User: How does a small helical binder cover a sheet where hydrophobic side chains lie among charged ones? The target is an HTH LytTR-type domain-containing protein from Lactobacillales, and the binder is a 64-residue minibinder.

Target sequence: MKLLLKEDANIEETMIEVTYKTYDRKLQQLINLVEEKNIDLPGKYQGETHFINMKDVCYIESVDNLTFLYTDQLVFESKEKLYFFEERLLNTSFLRISKNTLLNMDYLKSVSVLPNYKLEAKLLNLEKLVINRHYTKNIKAYLNI

Starting binder: QPLTPEEEFFRALYLHKEAERAVERAGEATPEQEERKASRRREFLRAYQRYKEALAREARERRQ

The two are predicted to dock like this:
């Protein structure tokens, strides 16, 4: 990746123009930075409503129709369903990995193979999640593997 | 020392999730894995109810 900086006193705002061959994870990260995608997600802890920055959420999971947001420190419950979060987090680092789980790909440490065309996602906190067969193509495309 | 309702809930959530993942991870889940999943689910739902009741009780006490 090459960086070219041009100073121009006549422009009204800084522009970032990216020429790319493959739409990959690095390009997505640059886009997220430039667009300042900073989405706060609603969650409850000890009866209080919190607004959690999406960057702090490792994954969102539905367990028996209850929705939980997992961070490094706390688990928050949400009254919203998984599809609400999926829509709100569209075009972010969050990807659906099963019918019940959205994973923040920024917390992915490694991936390994499981039986029946599934993958195992190991997170930075060493937690392990299952990537279901239907979702593996999107995950592999995101990782460029 | 007995666990608080909050501690029981998060323990039950963890164990329920672990049992679910064991079934998902297996090529074919065994009857033992399915029974563990069902048992953990029942424990989780009971612990959740107790936790919500404890939160409601604490909220009422704070208003007085």
């Amino acid at each position: 990746m090459k960086l070219l900086l041009k100073e121009d006193a006549n422009i009204e705002e800084t522009m970032i123009e990216v020429t790319y061959k493959t739409y990959d994870r690095k390009l997505q990260q640059l886009i997220n930075l430039v667009e300042e995608k900073n989405i706060d997600l609603p969650g409850k802890y000890q009866g209080e409503t919190h607004f959690i920055n999406m960057k702090d959420v490792c994954y969102i999971e539905s367990v028996d129709n209850l929705t939980f947001l997992y961070t490094d420190q706390l688990v928050f419950e949400s009254k919203e369903k998984l599809y609400f979060f999926e829509e709100r987090l569209l075009n972010t680092s969050f990807l659906r990995i099963s019918k019940n789980t959205l994973l923040n790909m920024d917390y992915l440490k490694s991936v390994s193979v499981l039986p029946n065309y599934k993958l195992e996602a190991k997170l930075l906190n060493l937690e392990k999640l299952v990537i279901n067969r239907h979702y593996t193509k999107n995950i592999k495309a995101y990782l460029n593997i | 020392q007995p666990l608080t309702p909050e501690e029981e809930f998060f323990r039950a959530l963890y164990l329920h999730k672990e049992a679910e993942r064991a079934v998902e991870r297996a090529g074919e889940a065994t009857p033992e894995q399915e029974e563990r999943k069902a048992s953990r689910r029942r424990e989780f739902l009971r612990a959740y109810q107790r936790y919500k009741e404890a939160l409601a009780r604490e909220a009422r006490e704070r208003r007085q």

Advisor: The site mixes valines, leucines and aromatic rings with glutamates, an aspartate and lysines. Covering nonpolar surface is generally favorable, but taking water away from a charge is costly unless a partner replaces it. All the structures and binding effects discussed here are computed, not measured. Each step makes one binder mutation and compares it with the baseline, the best design so far.

User: What does Phe44Leu do in helix 2?

Advisor: Predicted affinity decreases sharply. The binder's Phe44 rests against target Val63, Leu66 and Phe68, and with leucine there is no reliable bound arrangement. The smaller side chain probably cannot span that hydrophobic patch.

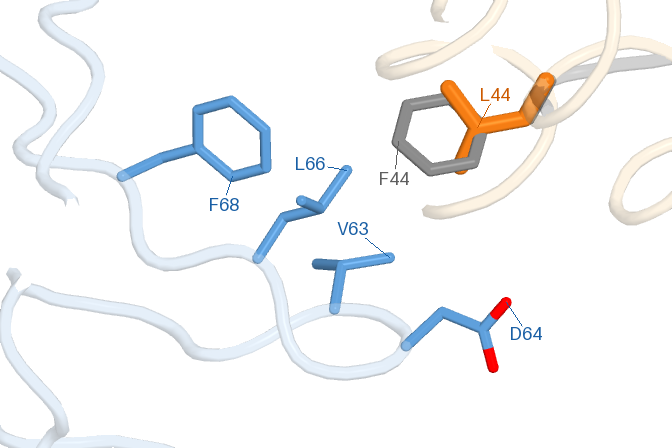
Phe44Leu near target Val63, Leu66 and Phe68, with the old side chain gray, the new one orange and target residues blue. These views use one predicted model apiece and draw its polar contacts as dashes; the text follows the consensus of the predictions, so the two can differ.

User: And Lys17Trp, in helix 1?

Advisor: It is predicted to be strongly deleterious. Lysine forms salt bridges with target Glu61 and Glu127 and hydrogen bonds with Tyr59 and Tyr70. The variant cannot be placed with confidence, plausibly because a bulky neutral ring cannot sustain that polar network.

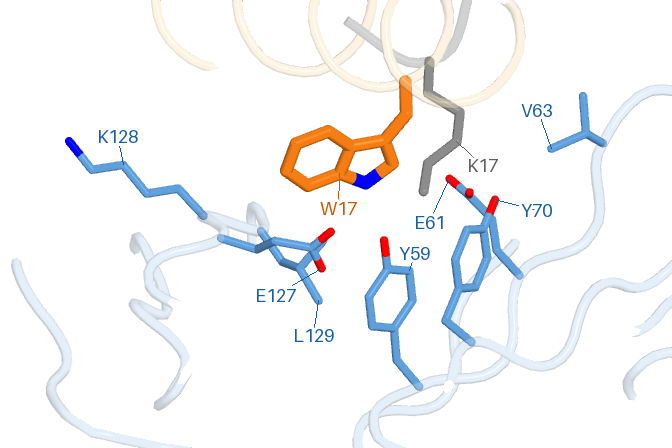
Lys17Trp among target Tyr59, Glu61, Tyr70 and Glu127.

User: How does Tyr48Lys fare in helix 2?

Advisor: The modelled interaction gets much weaker. Tyrosine lies against target Leu66 and Glu77, hydrogen bonding to the latter. Lysine still touches Leu66 and makes a salt bridge with Glu77, but binder Lys17 loses its bridge to target Glu127, and binder Arg25 leaves target Leu114.

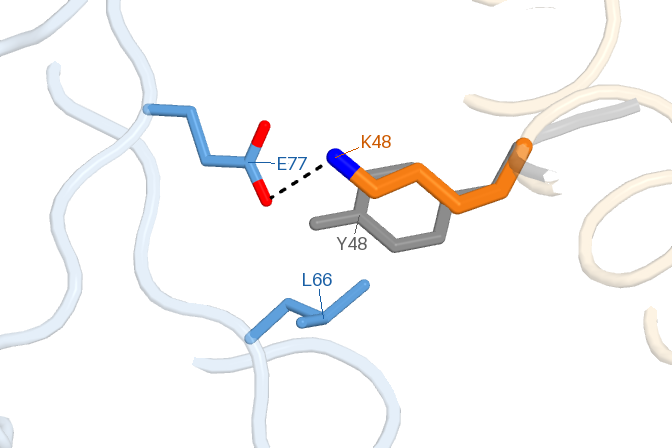
Tyr48Lys beside target Leu66 and Glu77.

User: What about Tyr48Arg?

Advisor: This too is expected to hurt badly. Arginine touches target Leu66 and pairs with Glu77, while binder Lys52 loses its own bridge to that glutamate. Both variants suggest that another positive charge cannot replace tyrosine's ring and hydroxyl.

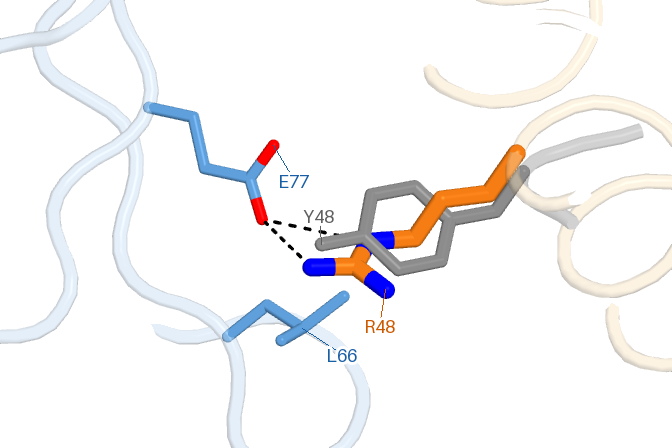
Tyr48Arg beside target Leu66 and Glu77.

User: What happens with Glu6Phe, early in helix 1?

Advisor: Predicted affinity increases, and this variant becomes the baseline. Glutamate hydrogen bonds to target Tyr45 and Gln46, whereas phenylalanine packs against both. Burying that surface seems to outweigh the lost hydrogen bonds, which also include those from binder Lys17 and Arg21 to target Tyr70 and Tyr59, respectively.

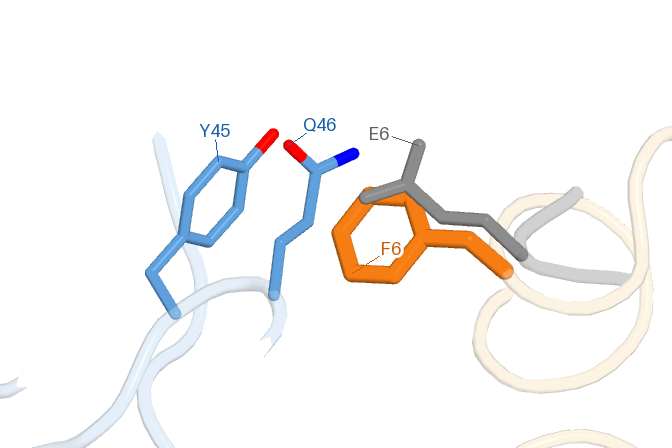
Glu6Phe with target Tyr45 and Gln46.

User: What does reversing a charge in helix 1 with Arg25Glu do?

Advisor: It is predicted to impair binding severely. A salt bridge with target Glu120 gives way to two neighboring negative charges, so repulsion is a likely cause. Binder Arg21 also loses the bridge it makes with target Glu61 in this baseline.

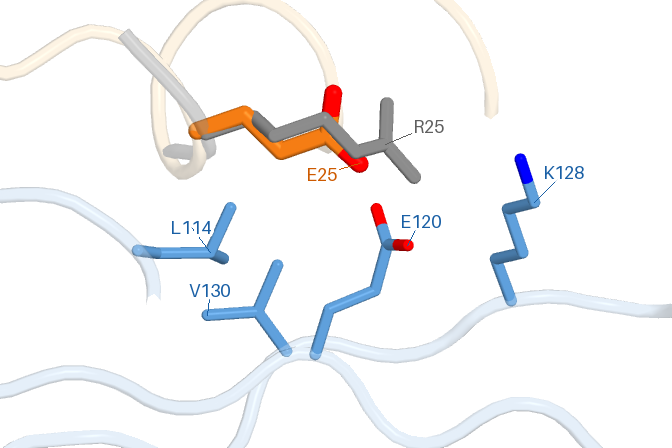
Arg25Glu near target Leu114 and Glu120.

User: And Arg41Ile, in helix 2?

Advisor: Predicted affinity decreases greatly. Arginine lies against target Asp64 and pairs with its charge, while isoleucine only grazes Val63 and Asp64. The binder shifts, pulling its Phe6 off target Tyr45 and Gln46 and its Phe9 off target Phe68. The arginine may therefore help set the binder's orientation.

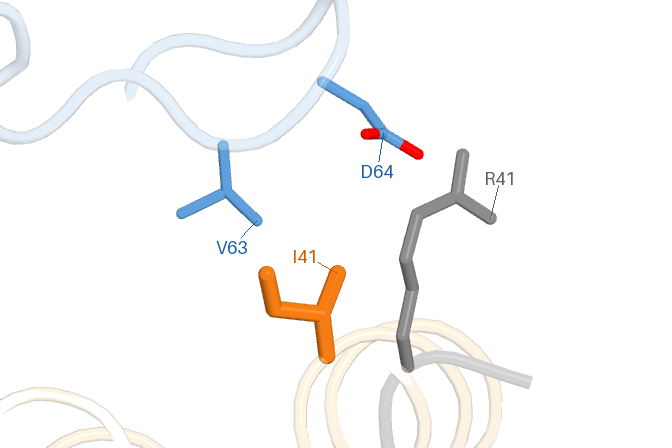
Arg41Ile next to target Val63 and Asp64.

User: How about Arg21Leu, in helix 1?

Advisor: The modelled interaction gets weaker. Leucine trades the salt bridge with target Glu61 for packing against Lys128, apparently a poor exchange. Binder Arg25 also ends up near that positive lysine, and binder Glu24 loses its backbone hydrogen bond with target Lys118.

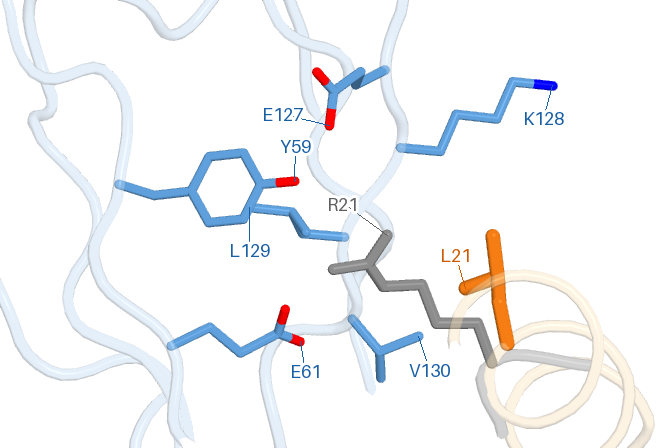
Arg21Leu among target Tyr59, Glu61, Glu127 and Lys128.

User: What does His16Ile do on the same helix?

Advisor: It is predicted to be neutral, so the baseline keeps histidine. A hydrogen bond to target Asp64 is replaced by nonpolar contact with Val63. Binder Glu20 no longer sits near the like charge of Asp64, but binder Arg41 stops packing there. These changes may cancel.

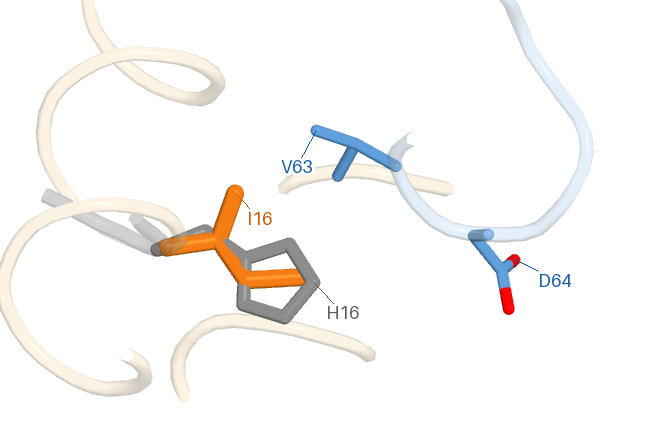
His16Ile beside target Val63 and Asp64.

User: And Leu13Trp, a turn earlier?

Advisor: That is expected to hurt greatly. Leucine nestles against target Val63 and Phe68, and tryptophan yields no trustworthy model of the complex. Its large double ring probably does not fit the space.

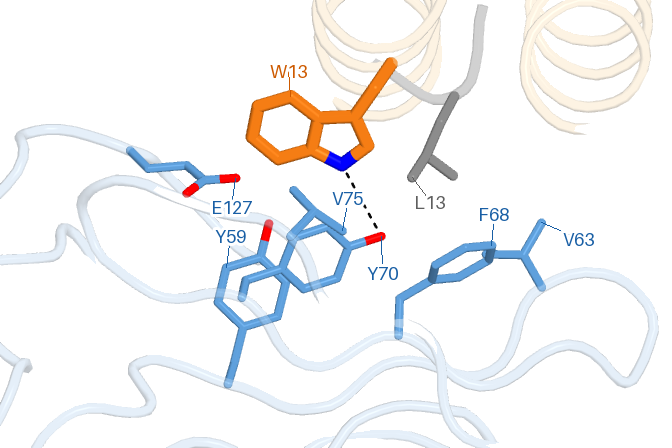
Leu13Trp near target Val63, Phe68 and Tyr70.

User: What comes of Glu18Gln, also in helix 1?

Advisor: Predicted affinity is essentially unchanged, and the baseline stays. Neither side chain makes lasting contact with the target, which may be why removing the charge matters so little.

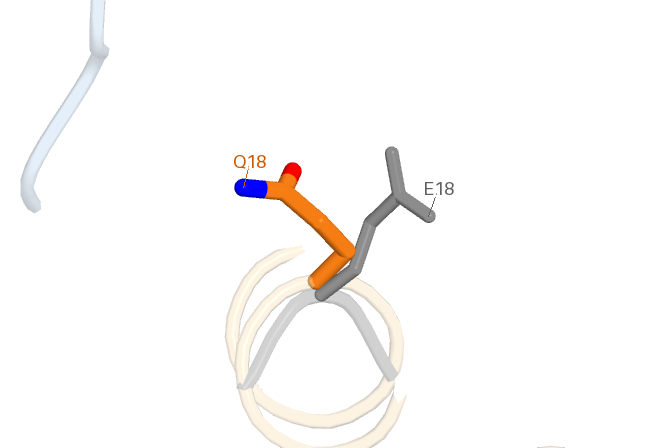
Glu18Gln, with no target residue close enough to be drawn.

User: How does Leu55Tyr fare in helix 2?

Advisor: It is predicted to be deleterious. Leucine touches both Gln46 and Gly47 in a target loop, while tyrosine keeps only Gly47. Binder Lys17 and Arg21 regain their hydrogen bonds to target Tyr70 and Tyr59, but a poorer fit against the loop may count for more.

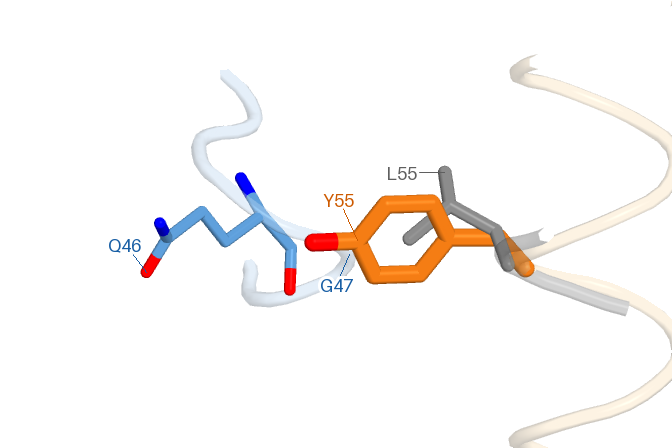
Leu55Tyr by target Gln46 and Gly47.

User: What about Ala26Ile, in the binder's loop?

Advisor: The modelled interaction stays about as strong, so alanine remains. Either residue only brushes target Asn116. Contacts elsewhere are traded: for example, binder Tyr51 gains a hydrogen bond to the backbone of target Gly47, while binder Lys17 loses its bridge to target Glu61.

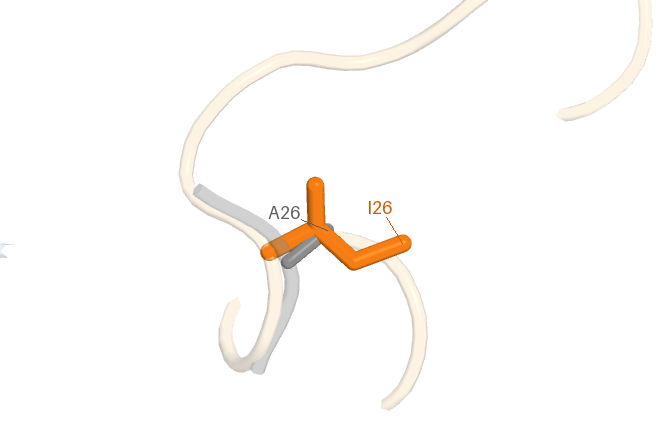
Ala26Ile, with no target residue near enough to show.

User: And Glu24Arg, late in helix 1?

Advisor: Predicted affinity decreases. Arginine keeps the backbone hydrogen bond with target Lys118 and the contact with Val130, and adds a salt bridge with Glu61. However, binder Arg21 loses its bridge to that glutamate, suggesting that the two arginines compete for one partner.

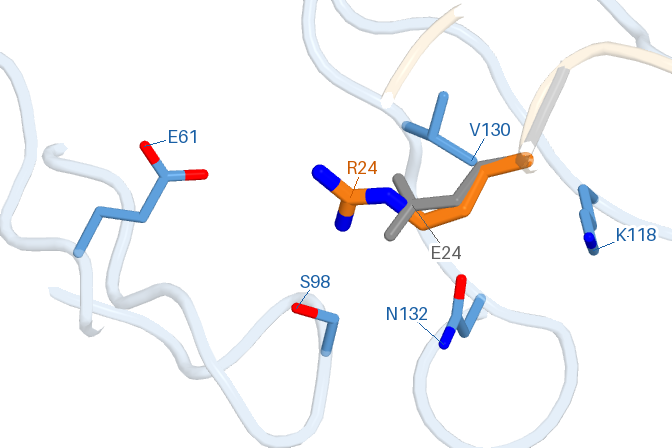
Glu24Arg among target Glu61, Lys118 and Val130.

User: What does Phe10Trp do in helix 1?

Advisor: It is expected neither to help nor to hurt, and is not carried forward. Tryptophan keeps phenylalanine's contact with target Val75 and also reaches Phe68, so touching more of the target need not raise predicted affinity.

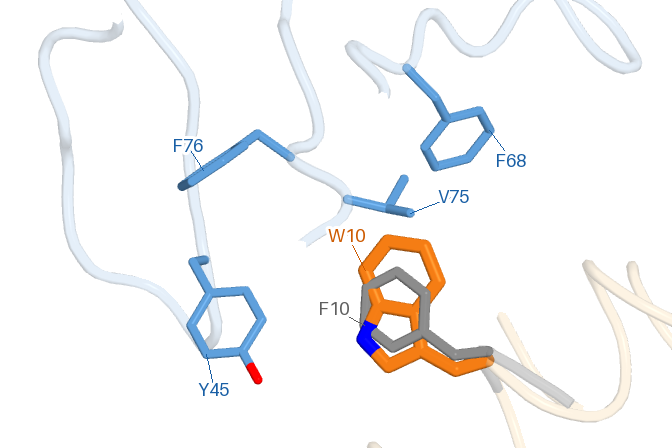
Phe10Trp near target Tyr45, Phe68 and Val75.

User: How about Lys17Phe?

Advisor: The modelled interaction gets far weaker. Phenylalanine cannot supply lysine's salt bridges to target Glu61 and Glu127 or its hydrogen bond to Tyr59, and no dependable binding mode emerges. Together with the tryptophan result, this points to a need for the charged amine.

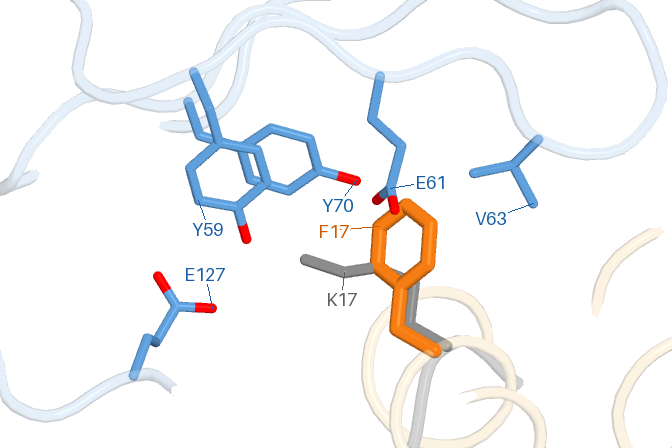
Lys17Phe laid onto the earlier design's pose, near target Tyr59, Glu61, Tyr70 and Glu127.

User: And Phe10Leu?

Advisor: This is predicted to improve binding, and it joins Glu6Phe in the baseline. Leucine touches target Val75 just as phenylalanine does, while binder Lys17 and Arg21 recover hydrogen bonds to target Tyr70 and Tyr59. The helix may sit more comfortably, but those bonds also return in steps with lower predicted affinity, so contacts do not fully explain the gain.

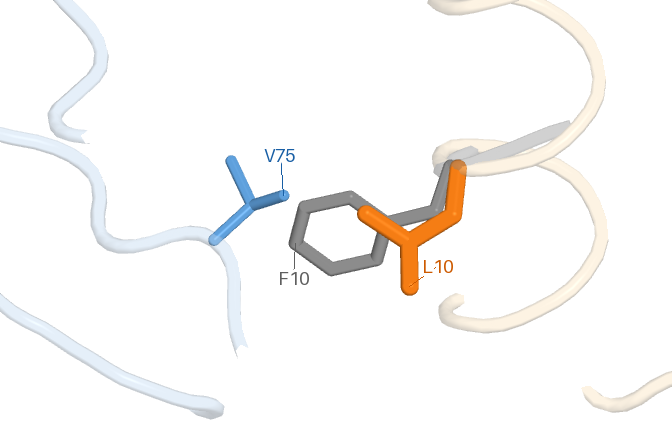
Phe10Leu beside target Val75.

User: What happens with Glu24Asp?

Advisor: Predicted affinity holds about level, and glutamate stays. The shorter acid preserves both the backbone hydrogen bond with target Lys118 and the packing against Val130. Given the arginine result, charge seems to matter more here than exact length.

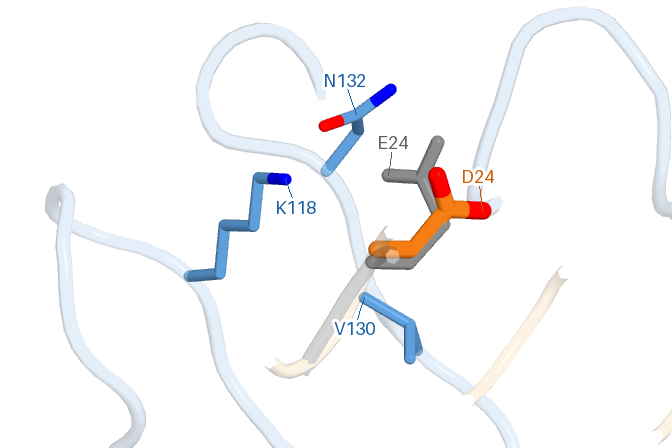
Glu24Asp with target Lys118 and Val130.

User: What does Tyr14Arg do in helix 1?

Advisor: It is predicted to be neutral, leaving the baseline as it is. Tyrosine leans on target Val75, whereas arginine finds no stable partner, and binder Lys17 stops packing against target Glu61. Those contacts appear to contribute little.

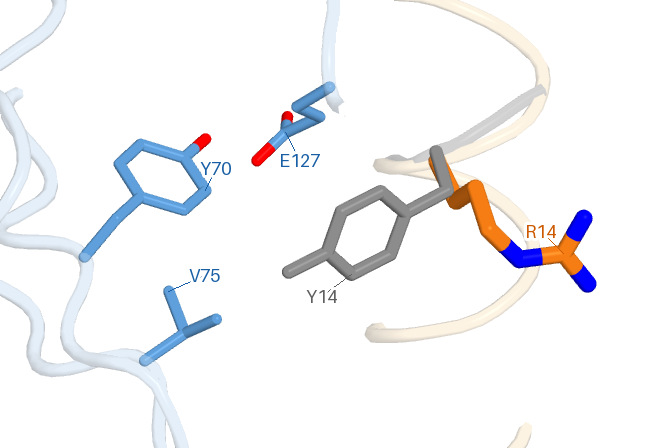
Tyr14Arg near target Tyr70, Val75 and Glu127.

User: Which design ranks highest overall?

Advisor: The Glu6Phe/Phe10Leu variant does, with a confidently modelled interface and a predicted affinity far above that of the start.

Final binder: QPLTPFEEFLRALYLHKEAERAVERAGEATPEQEERKASRRREFLRAYQRYKEALAREARERRQ

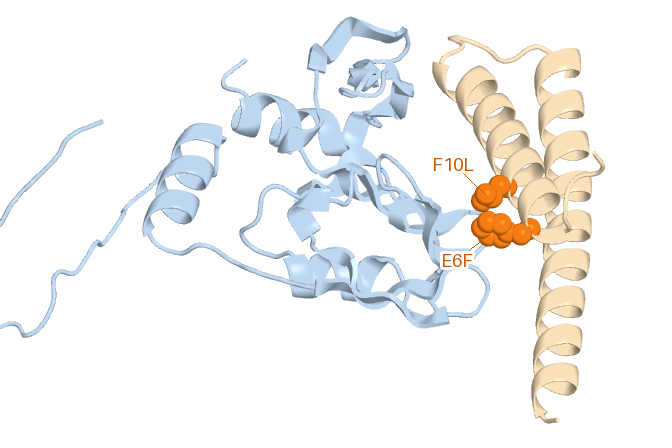
The whole final complex, with the target pale blue, the binder pale orange and the Glu6Phe/Phe10Leu side chains as orange spheres.

User: So what does this target want from a binder?

Advisor: The predictions favor hydrophobic side chains sized to their places. Binder Leu13 and Phe44 cover the patch around target Val63 and Phe68, and binder Tyr48 offers a ring and hydroxyl to target Leu66 and Glu77. Phenylalanine at binder position 6 suits target Tyr45 and Gln46, while leucines at 10 and 55 suit target Val75 and the loop at Gln46 and Gly47, respectively.

They also favor positive partners for the target's acids: binder Lys17 and Arg21 toward target Glu61 and Glu127, binder Arg25 toward target Glu120, and binder Arg41 toward target Asp64. Binder position 24 accepts either acid, and positions 14, 16, 18 and 26 tolerate the one replacement tried at each.

In the binder, the predictions argue against aromatic rings at 17, tryptophan at 13, tyrosine at 55 and shrinking 44 to leucine. They also disfavor removing or reversing those paired positive charges, or adding new ones at 24 and 48, where the nearby target acids already have partners.